# Recognizing a mixed polar and aromatic surface on a YhcH/YjgK/YiaL protein

A surface that sets acidic and basic side chains among aromatic rings and prolines poses a chemical problem: a binder must cover the nonpolar patches while giving suitable partners to the polar groups it takes away from water. Here that surface belongs to a YhcH/YjgK/YiaL family protein from Pygmaiobacter massiliensis, and the binder is an antibody Fv. All structures and binding outcomes are computed rather than measured.

Target sequence: MILDNIAHRDSYRQMADLTQVLEYMAEQTVQTMPEAPMQLREGEVFVNPARFTTKPLEECRFELHRNFADVHYILEGSETIIVADIAETTETTPYNQTQDISFATCTKGVVCTLYPGDFLVCFPQDAHRVGIMQNAPAPVKKLIGKIKM

Starting design: VH: QVQLVQSGGEVKKPGASVKVSCKASGYSFLAYDLSWVRQAPGQGLEWMGWIDPLEGETNYEQKFQGRVTMTTDTSTGTAYMELRSLTSDDTAVYYCARLDTGPSSGFGAFNLDVWGQGTTVTVSS VL: DIQLTQSPDSLAVSLGERATINCKSSQSVIFGYTGKYNLAWYQQKPGQPPKLLIYWIDIQASGVPDRFSGSGSGTDFTLTISSLQAEDVAVYYCQQYYRRTITFGGGTKVDIK

Here is the predicted structure of the unmutated complex.
């Protein structure tokens, strides 16, 4: 996993796809945020908008992806994401190859709280429990980059 | 246990209003949107709108603009749908349903995963 | 605006046989490579509220029997019941979420032949 701020995006210039995603994200505001997925390179690099309300920990699930890395980037609000090694997880659903997803449980993880400008990269080995509130349910506007591995 | 429990059935005259309640329990009320869906006798499902209980934002289907008001009481975890200027065409079962907008893979689920039992509203002249 | 057209309006299927229900969207709205379009299927038995069966085209909701599956891409989507059971007699609806609005298909009634 990578946890950093958009201001430091030049540190990742050797990773071309991540750089493309971060440069796109750095250009966006809440007002310019797309209404639907944005293809940066068709089928390989794209960015999904998300607008949601954060939930209590017990209402959030771990997700696993095999074919794409995620780049979580906060535009407005805050989100807690717990990251765990896939080896420490127990899958609760079979892997769906079409949707590139399965769900899991885990009792371990690194707690990452993201504020506007922060980004978190989750590679396929990084199971991530998303949408977690701080103290109370709160609105979040974010971009989620998807990078084909 | 996640539940949506609606108010009892009502009989109304044309021109009246109806206000249906939907009491949520077993989950974080502010963390989910609520949708209202109606079904006339022998007909399909018709979406009426949704409300965000945290910020009070609503989005109404165009057919109901100006006639519907959706509200919440966050202290009781209760949603309300008021439909005004009733006609016989408004005779239906009215459902509240929880809309999951959570960030699964960046899309959100955007489905109606929990439904109330329904409230029958009969408008008769 | 999105319109969802279901076919057939009704079908009768023998117990243990395959039932197939189609849903067609008025426009192709596939977001991203993985096809994460918000198309869902609901089951409604007489006198009951609808029940979520499938979301994101082909992901089963919790507690849904394995005989229910979804598929599709582009504008054409399918709900399949691989081996019809007596308790599967119901009306089935597809649903799309797009640009903050919800659209339902007209429904397909499934009966035992």
């Amino acid at each position: 996993m990578i946890l950093d701020n958009i201001a430091h995006r030049d540190s990742y210039r050797q990773m071309a796809d991540l750089t493309q995603v971060l440069e796109y994200m750095a250009e966006q505001t809440v007002q310019t945020m797309p209404e639907a997925p944005m293809q940066l390179r068709e089928g390989e690099v794209f960015v999904n908008p998300a607008r949601f309300t954060t939930k209590p920990l017990e209402e959030c699930r771990f997700e696993l992806h095999r074919n794409f890395a995620d780049v979580h980037y906060i535009l407005e609000g805050s989100e807690t994401i717990i990251v765990a090694d896939i080896a420490e997880t127990t899958e609760t659903t079979p892997y769906n190859q079409t949707q590139d997803i399965s769900f899991a449980t885990c009792t371990k993880g690194v707690v990452c709280t993201l504020y506007p400008g922060d980004f978190l990269v989750c590679f396929p080995q990084d199971a991530h429990r998303v949408g977690i509130m701080q103290n109370a349910p709160a609105p979040v506007k974010k971009l989620i980059g998807k990078i084909k591995m | 246990q996640v539940q949506l429990v609606q108010s009892g059935g009502e009989v109304k005259k044309p021109g009246a209003s109806v206000k249906v309640s939907c009491k949520a329990s077993g989950y974080s009320f502010l963390a989910y949107d609520l949708s209202w869906v109606r079904q006339a006798p022998g007909q399909g499902l018709e979406w009426m709108g949704w409300i965000d209980p945290l910020e009070g934002e609503t989005n109404y289907e165009q057919k109901f603009q100006g006639r519907v008001t959706m509200t919440t009481d966050t202290s009781t975890g209760t949603a309300y749908m008021e439909l005004r200027s009733l006609t016989s065409d408004d005779t239906a079962v009215y459902y509240c349903a929880r809309l999951d907008t959570g960030p699964s893979s960046g899309f959100g689920a955007f489905n109606l995963d929990v439904w109330g039992q329904g409230t029958t509203v009969t408008v008769s002249s | 605006d999105i319109q969802l057209t279901q076919s057939p309006d009704s079908l009768a299927v023998s117990l243990g046989e395959r039932a197939t229900i189609n849903c067609k969207s008025s426009q192709s709205v596939i977001f991203g490579y993985t096809g994460k379009y918000n198309l869902a299927w609901y089951q409604q038995k007489p006198g009951q509220p609808p029940k979520l069966l499938i979301y994101w085209i082909d992901i089963q909701a919790s507690g849904v029997p394995d005989r229910f599956s979804g598929s599709g891409s582009g504008t054409d989507f399918t709900l399949t019941i691989s081996s019809l059971q007596a308790e599967d007699v119901a009306v089935y609806y597809c649903q799309q979420y797009y640009r903050r609005t919800i659209t339902f298909g007209g429904g397909t009634k499934v009966d035992i032949k």

Binder residues carry H: for the heavy chain or L: for the light chain, and target residues have no prefix. Numbering is sequential along each chain. Each step modifies the working design, the best so far, and its replacements are carried forward only where stated.

## The light-chain loops and neighbouring CDR-H3

Step 1 combines H:S105G, L:Y33F and L:T34L. The H:S105 backbone hydrogen-bonds to E63, L:Y33 lies against G43, F46 and F68, and L:T34 touches F68. The variant has higher predicted affinity and becomes the working design. H:G105 keeps the backbone bond, L:F33 meets F68, D100 and K146, and L:L34 covers F68. More hydrophobic packing around that ring may help, although no replacement is isolated.

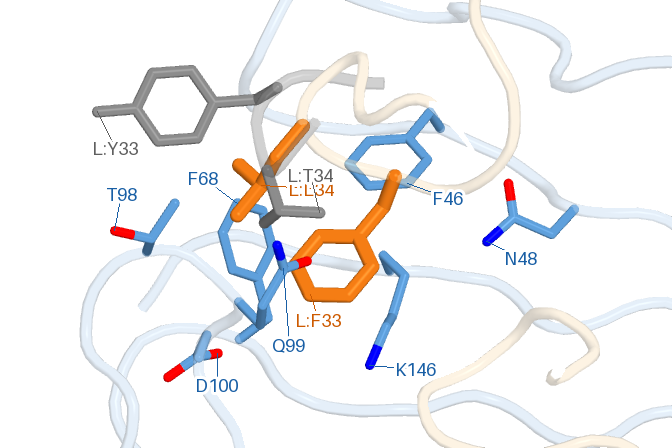
L:Y33F and L:T34L near F46, F68, D100 and K146, with the old binder laid onto the new pose, old side chains gray, new ones orange and target residues blue. These views use one predicted model apiece and draw its polar contacts as dashes; a bond that most other predictions lack is treated as absent in the text.

Step 2 makes L:D58W in CDR-L2, where the aspartate hydrogen-bonds to N96. With this replacement, binding is likely to be poorer. Tryptophan rests against N96 and Q99, but the N96 bond disappears, as does the backbone bond from L:W56 to Q99. The large ring seems to disturb a polar network, despite a new bond from L:Y55 to R61.

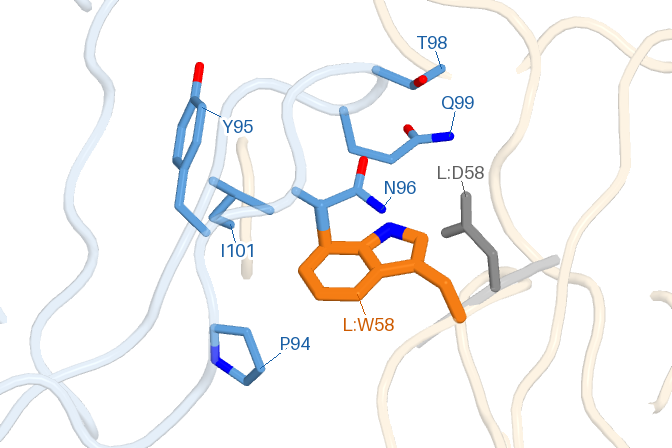
L:D58W beside N96, T98 and Q99.

Step 3 joins H:G106R, L:G32R and L:F33L. The H:G106 backbone bonds to N48, L:G32 grazes P37 and N48, and L:F33 contacts F68, D100 and K146. This binder is predicted to be far weaker than the working design. The pose shifts, leaving H:R106 just brushing Q99, L:L33 just brushing T98 and L:R32 without a stable partner. Crowding by the arginines and loss of the ring could both contribute.

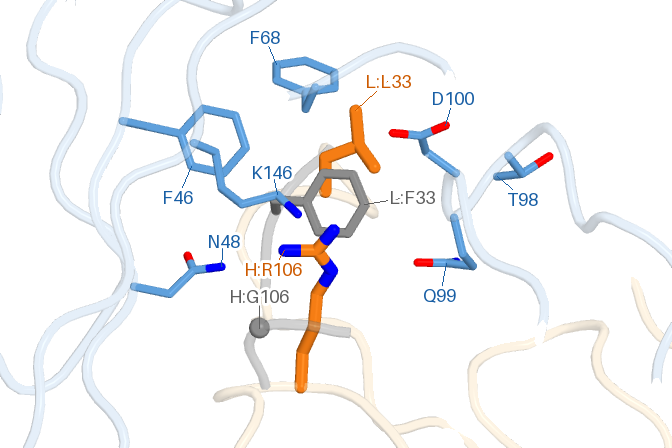
L:F33L and H:G106R among N48, F68, T98 and Q99.

## Around the rim of the site

Step 4 pairs H:L54Y, at a CDR-H2 leucine lying on A138 and P139, with H:G106L, at the glycine bonded to N48. The predicted consequence is weakened binding. Tyrosine keeps the same partners, H:L106 trades the N48 bond for contact with Q99 and I101, and H:L30 and H:A31 leave P137. Either larger side chain might unsettle the heavy-chain loops.

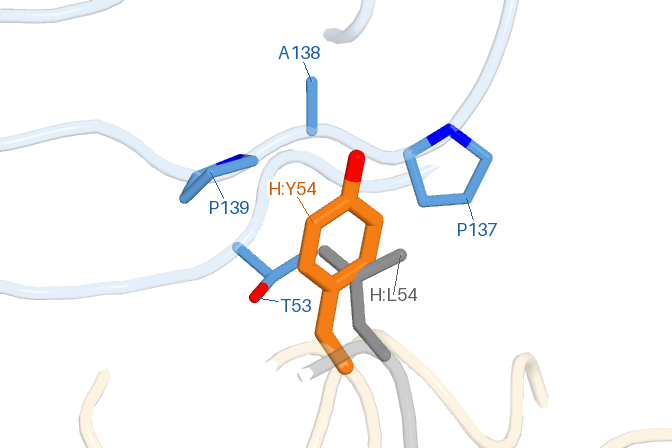
H:L54Y beside T53, P137, A138 and P139.

Step 5 makes L:R99K in CDR-L3, where arginine only skims E35. Predicted affinity is similar to that of the working design. Lysine preserves the charge but has no persistent contact, suggesting that this position contributes little.

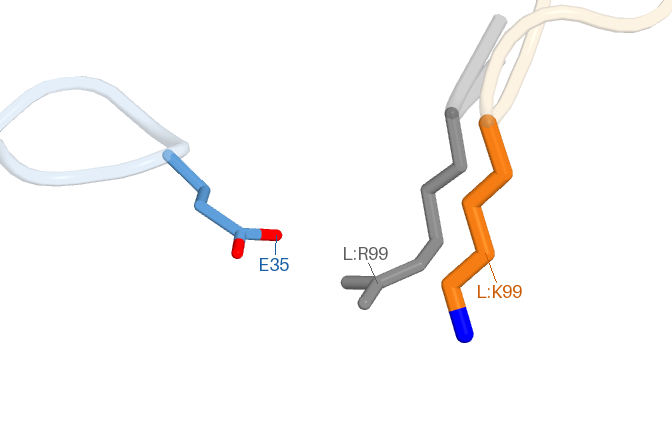
L:R99K near E35.

Step 6 makes H:Y32D in CDR-H1, where tyrosine lies along K55 and hydrogen-bonds to E59. Binding is expected to be poorer. Aspartate forms a salt bridge with K55 but gives up the ring packing and the E59 bond. An exposed ion pair, placed near another acid, probably cannot repay that loss.

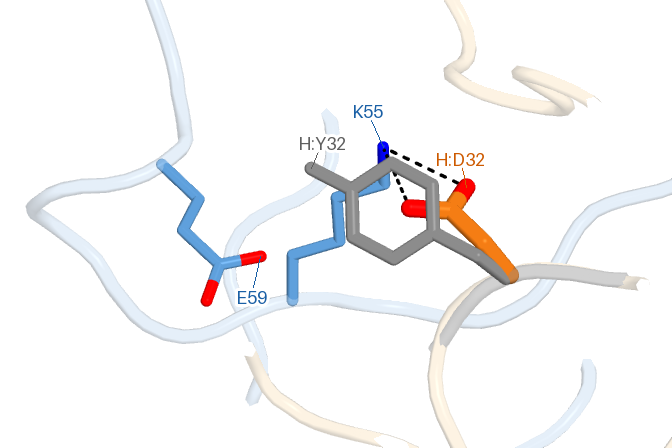
H:Y32D beside K55 and E59.

Step 7 makes L:K36G in CDR-L1, where lysine touches T98 and Q99. This binder is predicted to be stronger and becomes the working design. Glycine has no lasting target contact, so the contacts do not explain the gain. Relief of loop strain or a smaller cost of desolvation is possible.

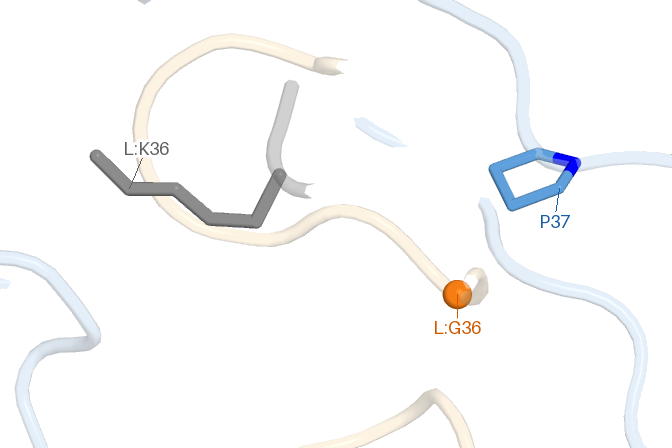
L:K36G with P37, the old binder superimposed on the new pose.

## The charged patch and its flanking loops

Step 8 makes H:S104R in CDR-H3, where serine hydrogen-bonds to E63. The modelled consequence is weakened binding. Arginine loses that bond and brings its positive charge close to R61, making repulsion a likely cause.

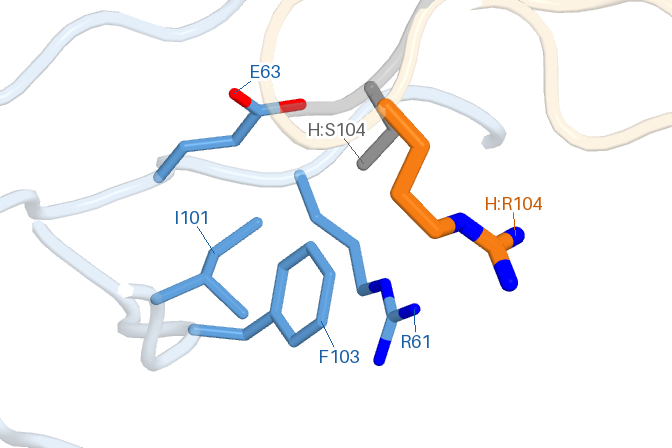
H:S104R near R61, E63 and F103.

Step 9 combines H:Y32N, at the tyrosine engaging K55 and E59, with L:F31Y, at a phenylalanine resting on P37. The variant's computed affinity is similar. Asparagine hydrogen-bonds to both K55 and E59, while L:Y31 makes no stable contact. A neutral polar group that still reaches E59 can apparently stand in for the H:Y32 ring.

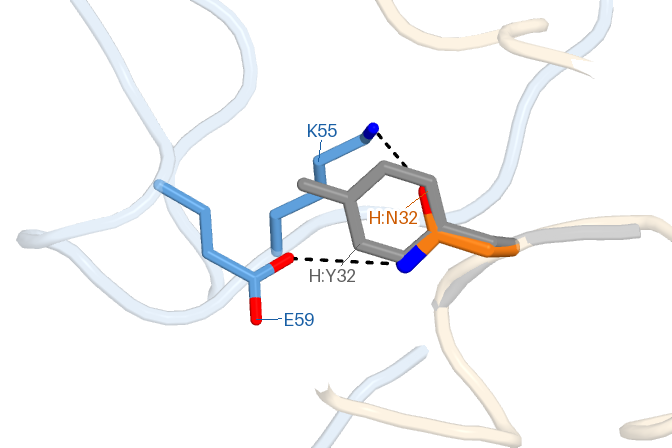
H:Y32N beside K55 and E59.

## CDR-H3 and the aromatic patch

Step 10 brings together H:L54D, H:G105Q and L:L34I. Beforehand, H:L54 covers A138 and P139, the H:G105 backbone bonds to E63, and L:L34 touches F68, Q99 and D100. With these replacements, binding is likely to be poorer. H:D54 bonds to T53, H:Q105 bonds to N48, Q99 and K146, and L:I34 meets F46, F68 and D100. The new bonds may not offset desolvation and the lost backbone links from H:G105 to E63 and H:G106 to N48.

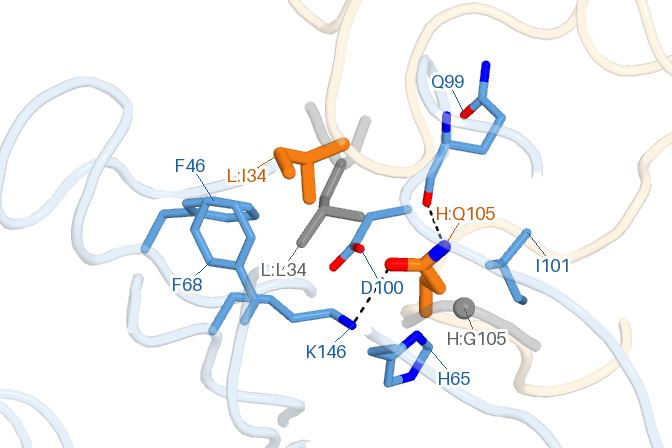
L:L34I and H:G105Q among F46, H65, F68, Q99 and K146.

Step 11 combines H:G56R, H:G106I and L:I30R. Of the old residues, only H:G106 consistently engages the target, through N48. This binder is predicted to be weaker than the working design. Neither arginine finds a steady partner, and H:I106 exchanges the N48 bond for packing against Q99 and I101. The resemblance to step 4 suggests a poor trade, though neither step isolates it.

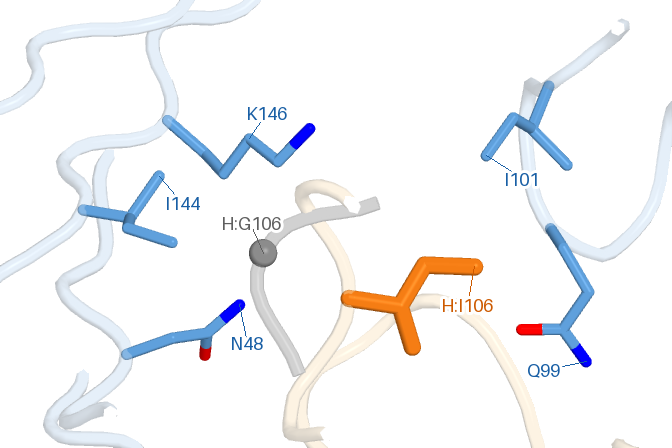
H:G106I near N48, Q99 and I101.

Step 12 pairs H:G105S, at the glycine bonded to E63, with L:D58E, at an aspartate now bonded to N96 and T98. The expected consequence is weakened binding. Glutamate keeps both partners, but the H:S105 backbone switches to N48 and H:G106 loses its bond there. This rearrangement may be responsible, although serine reaches E63 in the starting design and the longer acid could also matter.

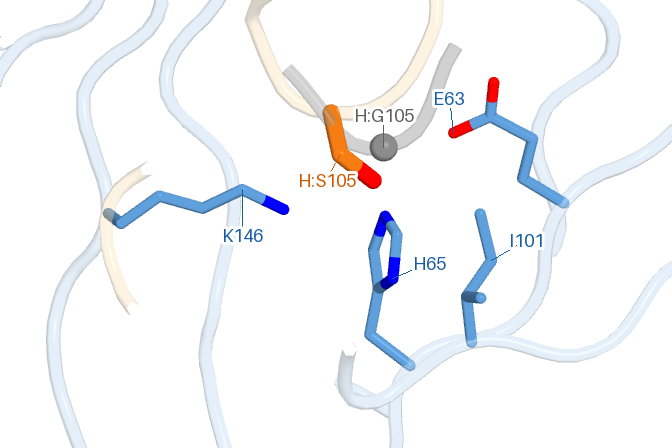
H:G105S near E63, H65, I101 and K146.

Step 13 makes H:S104K and L:L34T, where serine bonds to E63 and leucine touches F68, Q99 and D100. The variant has lower predicted affinity. Lysine sits near R61, as arginine does in step 8, and threonine contacts only F46. Both charge repulsion and reduced cover of F68 are plausible costs.

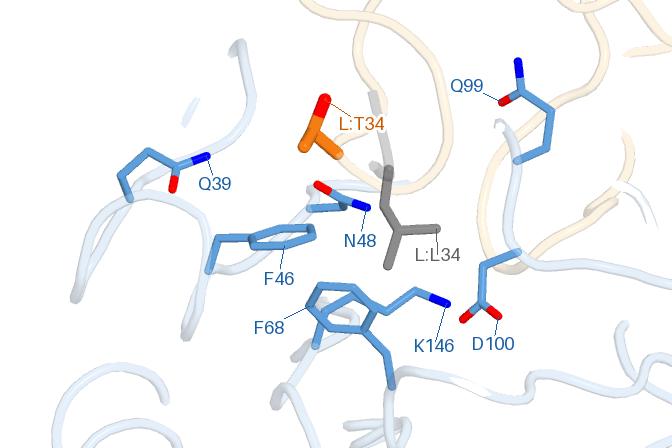
L:L34T near F46, F68, Q99 and D100.

## The heavy-chain face

Step 14 combines H:Y32R and H:G106E, replacing the tyrosine at K55 and E59 and the glycine at N48. Binding is likely to be comparable. H:R32 forms a salt bridge with E59 but lies near K55, while H:E106 touches I144 and pairs with K146 but approaches E63 and D70. The H:D100 bridge to K55 and the H:G105 bond to E63 also disappear. Gains and penalties appear to cancel.

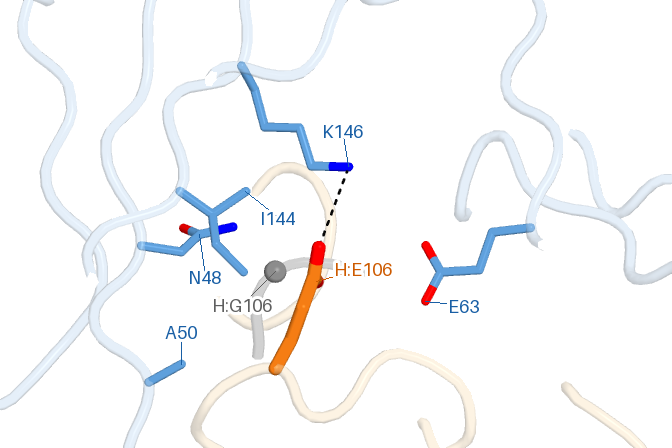
H:G106E among N48, E63, I144 and K146, with the old binder overlaid on the new pose.

Step 15 pairs H:A31S, at an alanine touching K55, with H:S104Q, at the serine bonded to E63. This binder is predicted to be far stronger and becomes the working design. H:S31 keeps the K55 contact and adds a hydrogen bond to the T54 backbone. H:Q104 bonds to R61 and lies against F103. Neutral polar groups probably suit this charged surface because they bond without repulsion, but the credit cannot be divided.

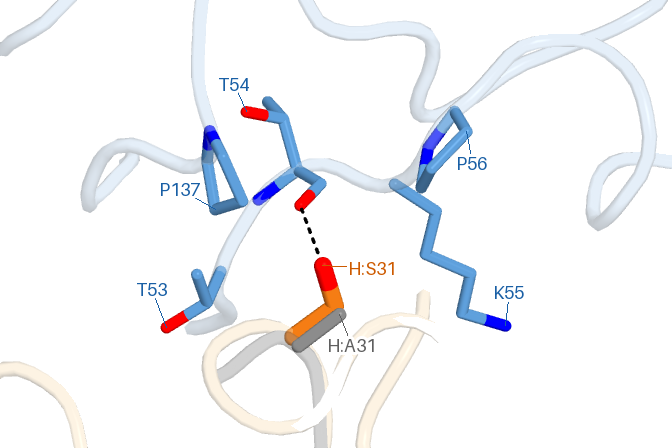
H:A31S beside T54, K55 and P137.

Step 16 makes H:L54I and H:Q104D, where leucine covers A138 and P139 and glutamine engages R61 and F103. The predicted consequence is preserved binding, and the working design stands. Isoleucine extends its packing to T53 and P137, while aspartate loses the glutamine's contacts and sits near acidic E63. Wider packing may offset that loss, or glutamine may matter less than its contacts suggest.

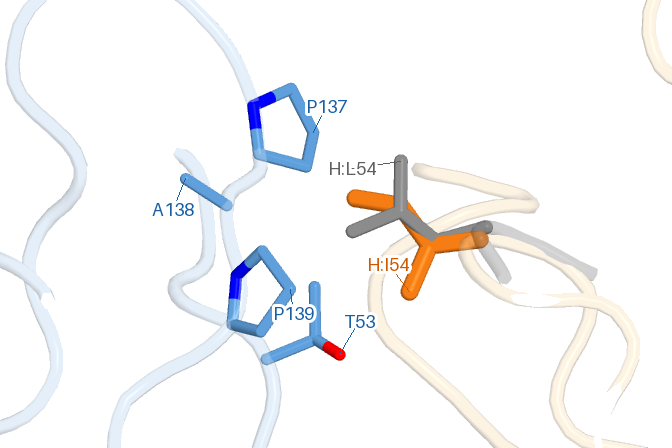
H:L54I beside T53, P137, A138 and P139.

## The interface as a whole

The best design comes from step 15 and is predicted to bind far better than the start, with a confidently modelled interface. It carries H:A31S, H:S104Q, H:S105G, L:Y33F, L:T34L and L:K36G.

Final design: VH: QVQLVQSGGEVKKPGASVKVSCKASGYSFLSYDLSWVRQAPGQGLEWMGWIDPLEGETNYEQKFQGRVTMTTDTSTGTAYMELRSLTSDDTAVYYCARLDTGPQGGFGAFNLDVWGQGTTVTVSS VL: DIQLTQSPDSLAVSLGERATINCKSSQSVIFGFLGGYNLAWYQQKPGQPPKLLIYWIDIQASGVPDRFSGSGSGTDFTLTISSLQAEDVAVYYCQQYYRRTITFGGGTKVDIK

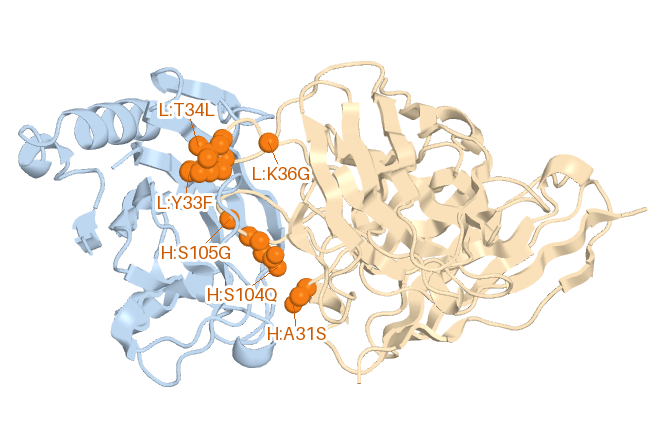
The whole final complex, with the target pale blue, the binder pale orange and side chains that differ from the start as orange spheres.

The predictions favor neutral hydrogen-bonding side chains along the charged patch: H:S31 at the T54 backbone, H:Y32 at K55 and E59, and H:Q104 at R61, alongside the H:D100 salt bridge to K55. Glycines at H:105 and H:106 let the CDR-H3 backbone reach E63 and N48. Hydrophobic L:F33 and L:L34 cover F68, and an aliphatic residue at H:54 covers A138 and P139. A short acid suits L:58 beside N96, and glycine is preferred to lysine at L:36.

The predictions disfavor positive charge at H:104, aspartate at H:32 and tryptophan at L:58. Arginine or a bulky hydrophobic residue at H:106 also looks unfavorable, although those replacements are seen only in combination. On this surface, added contacts often fail to improve predicted binding when they displace existing backbone hydrogen bonds.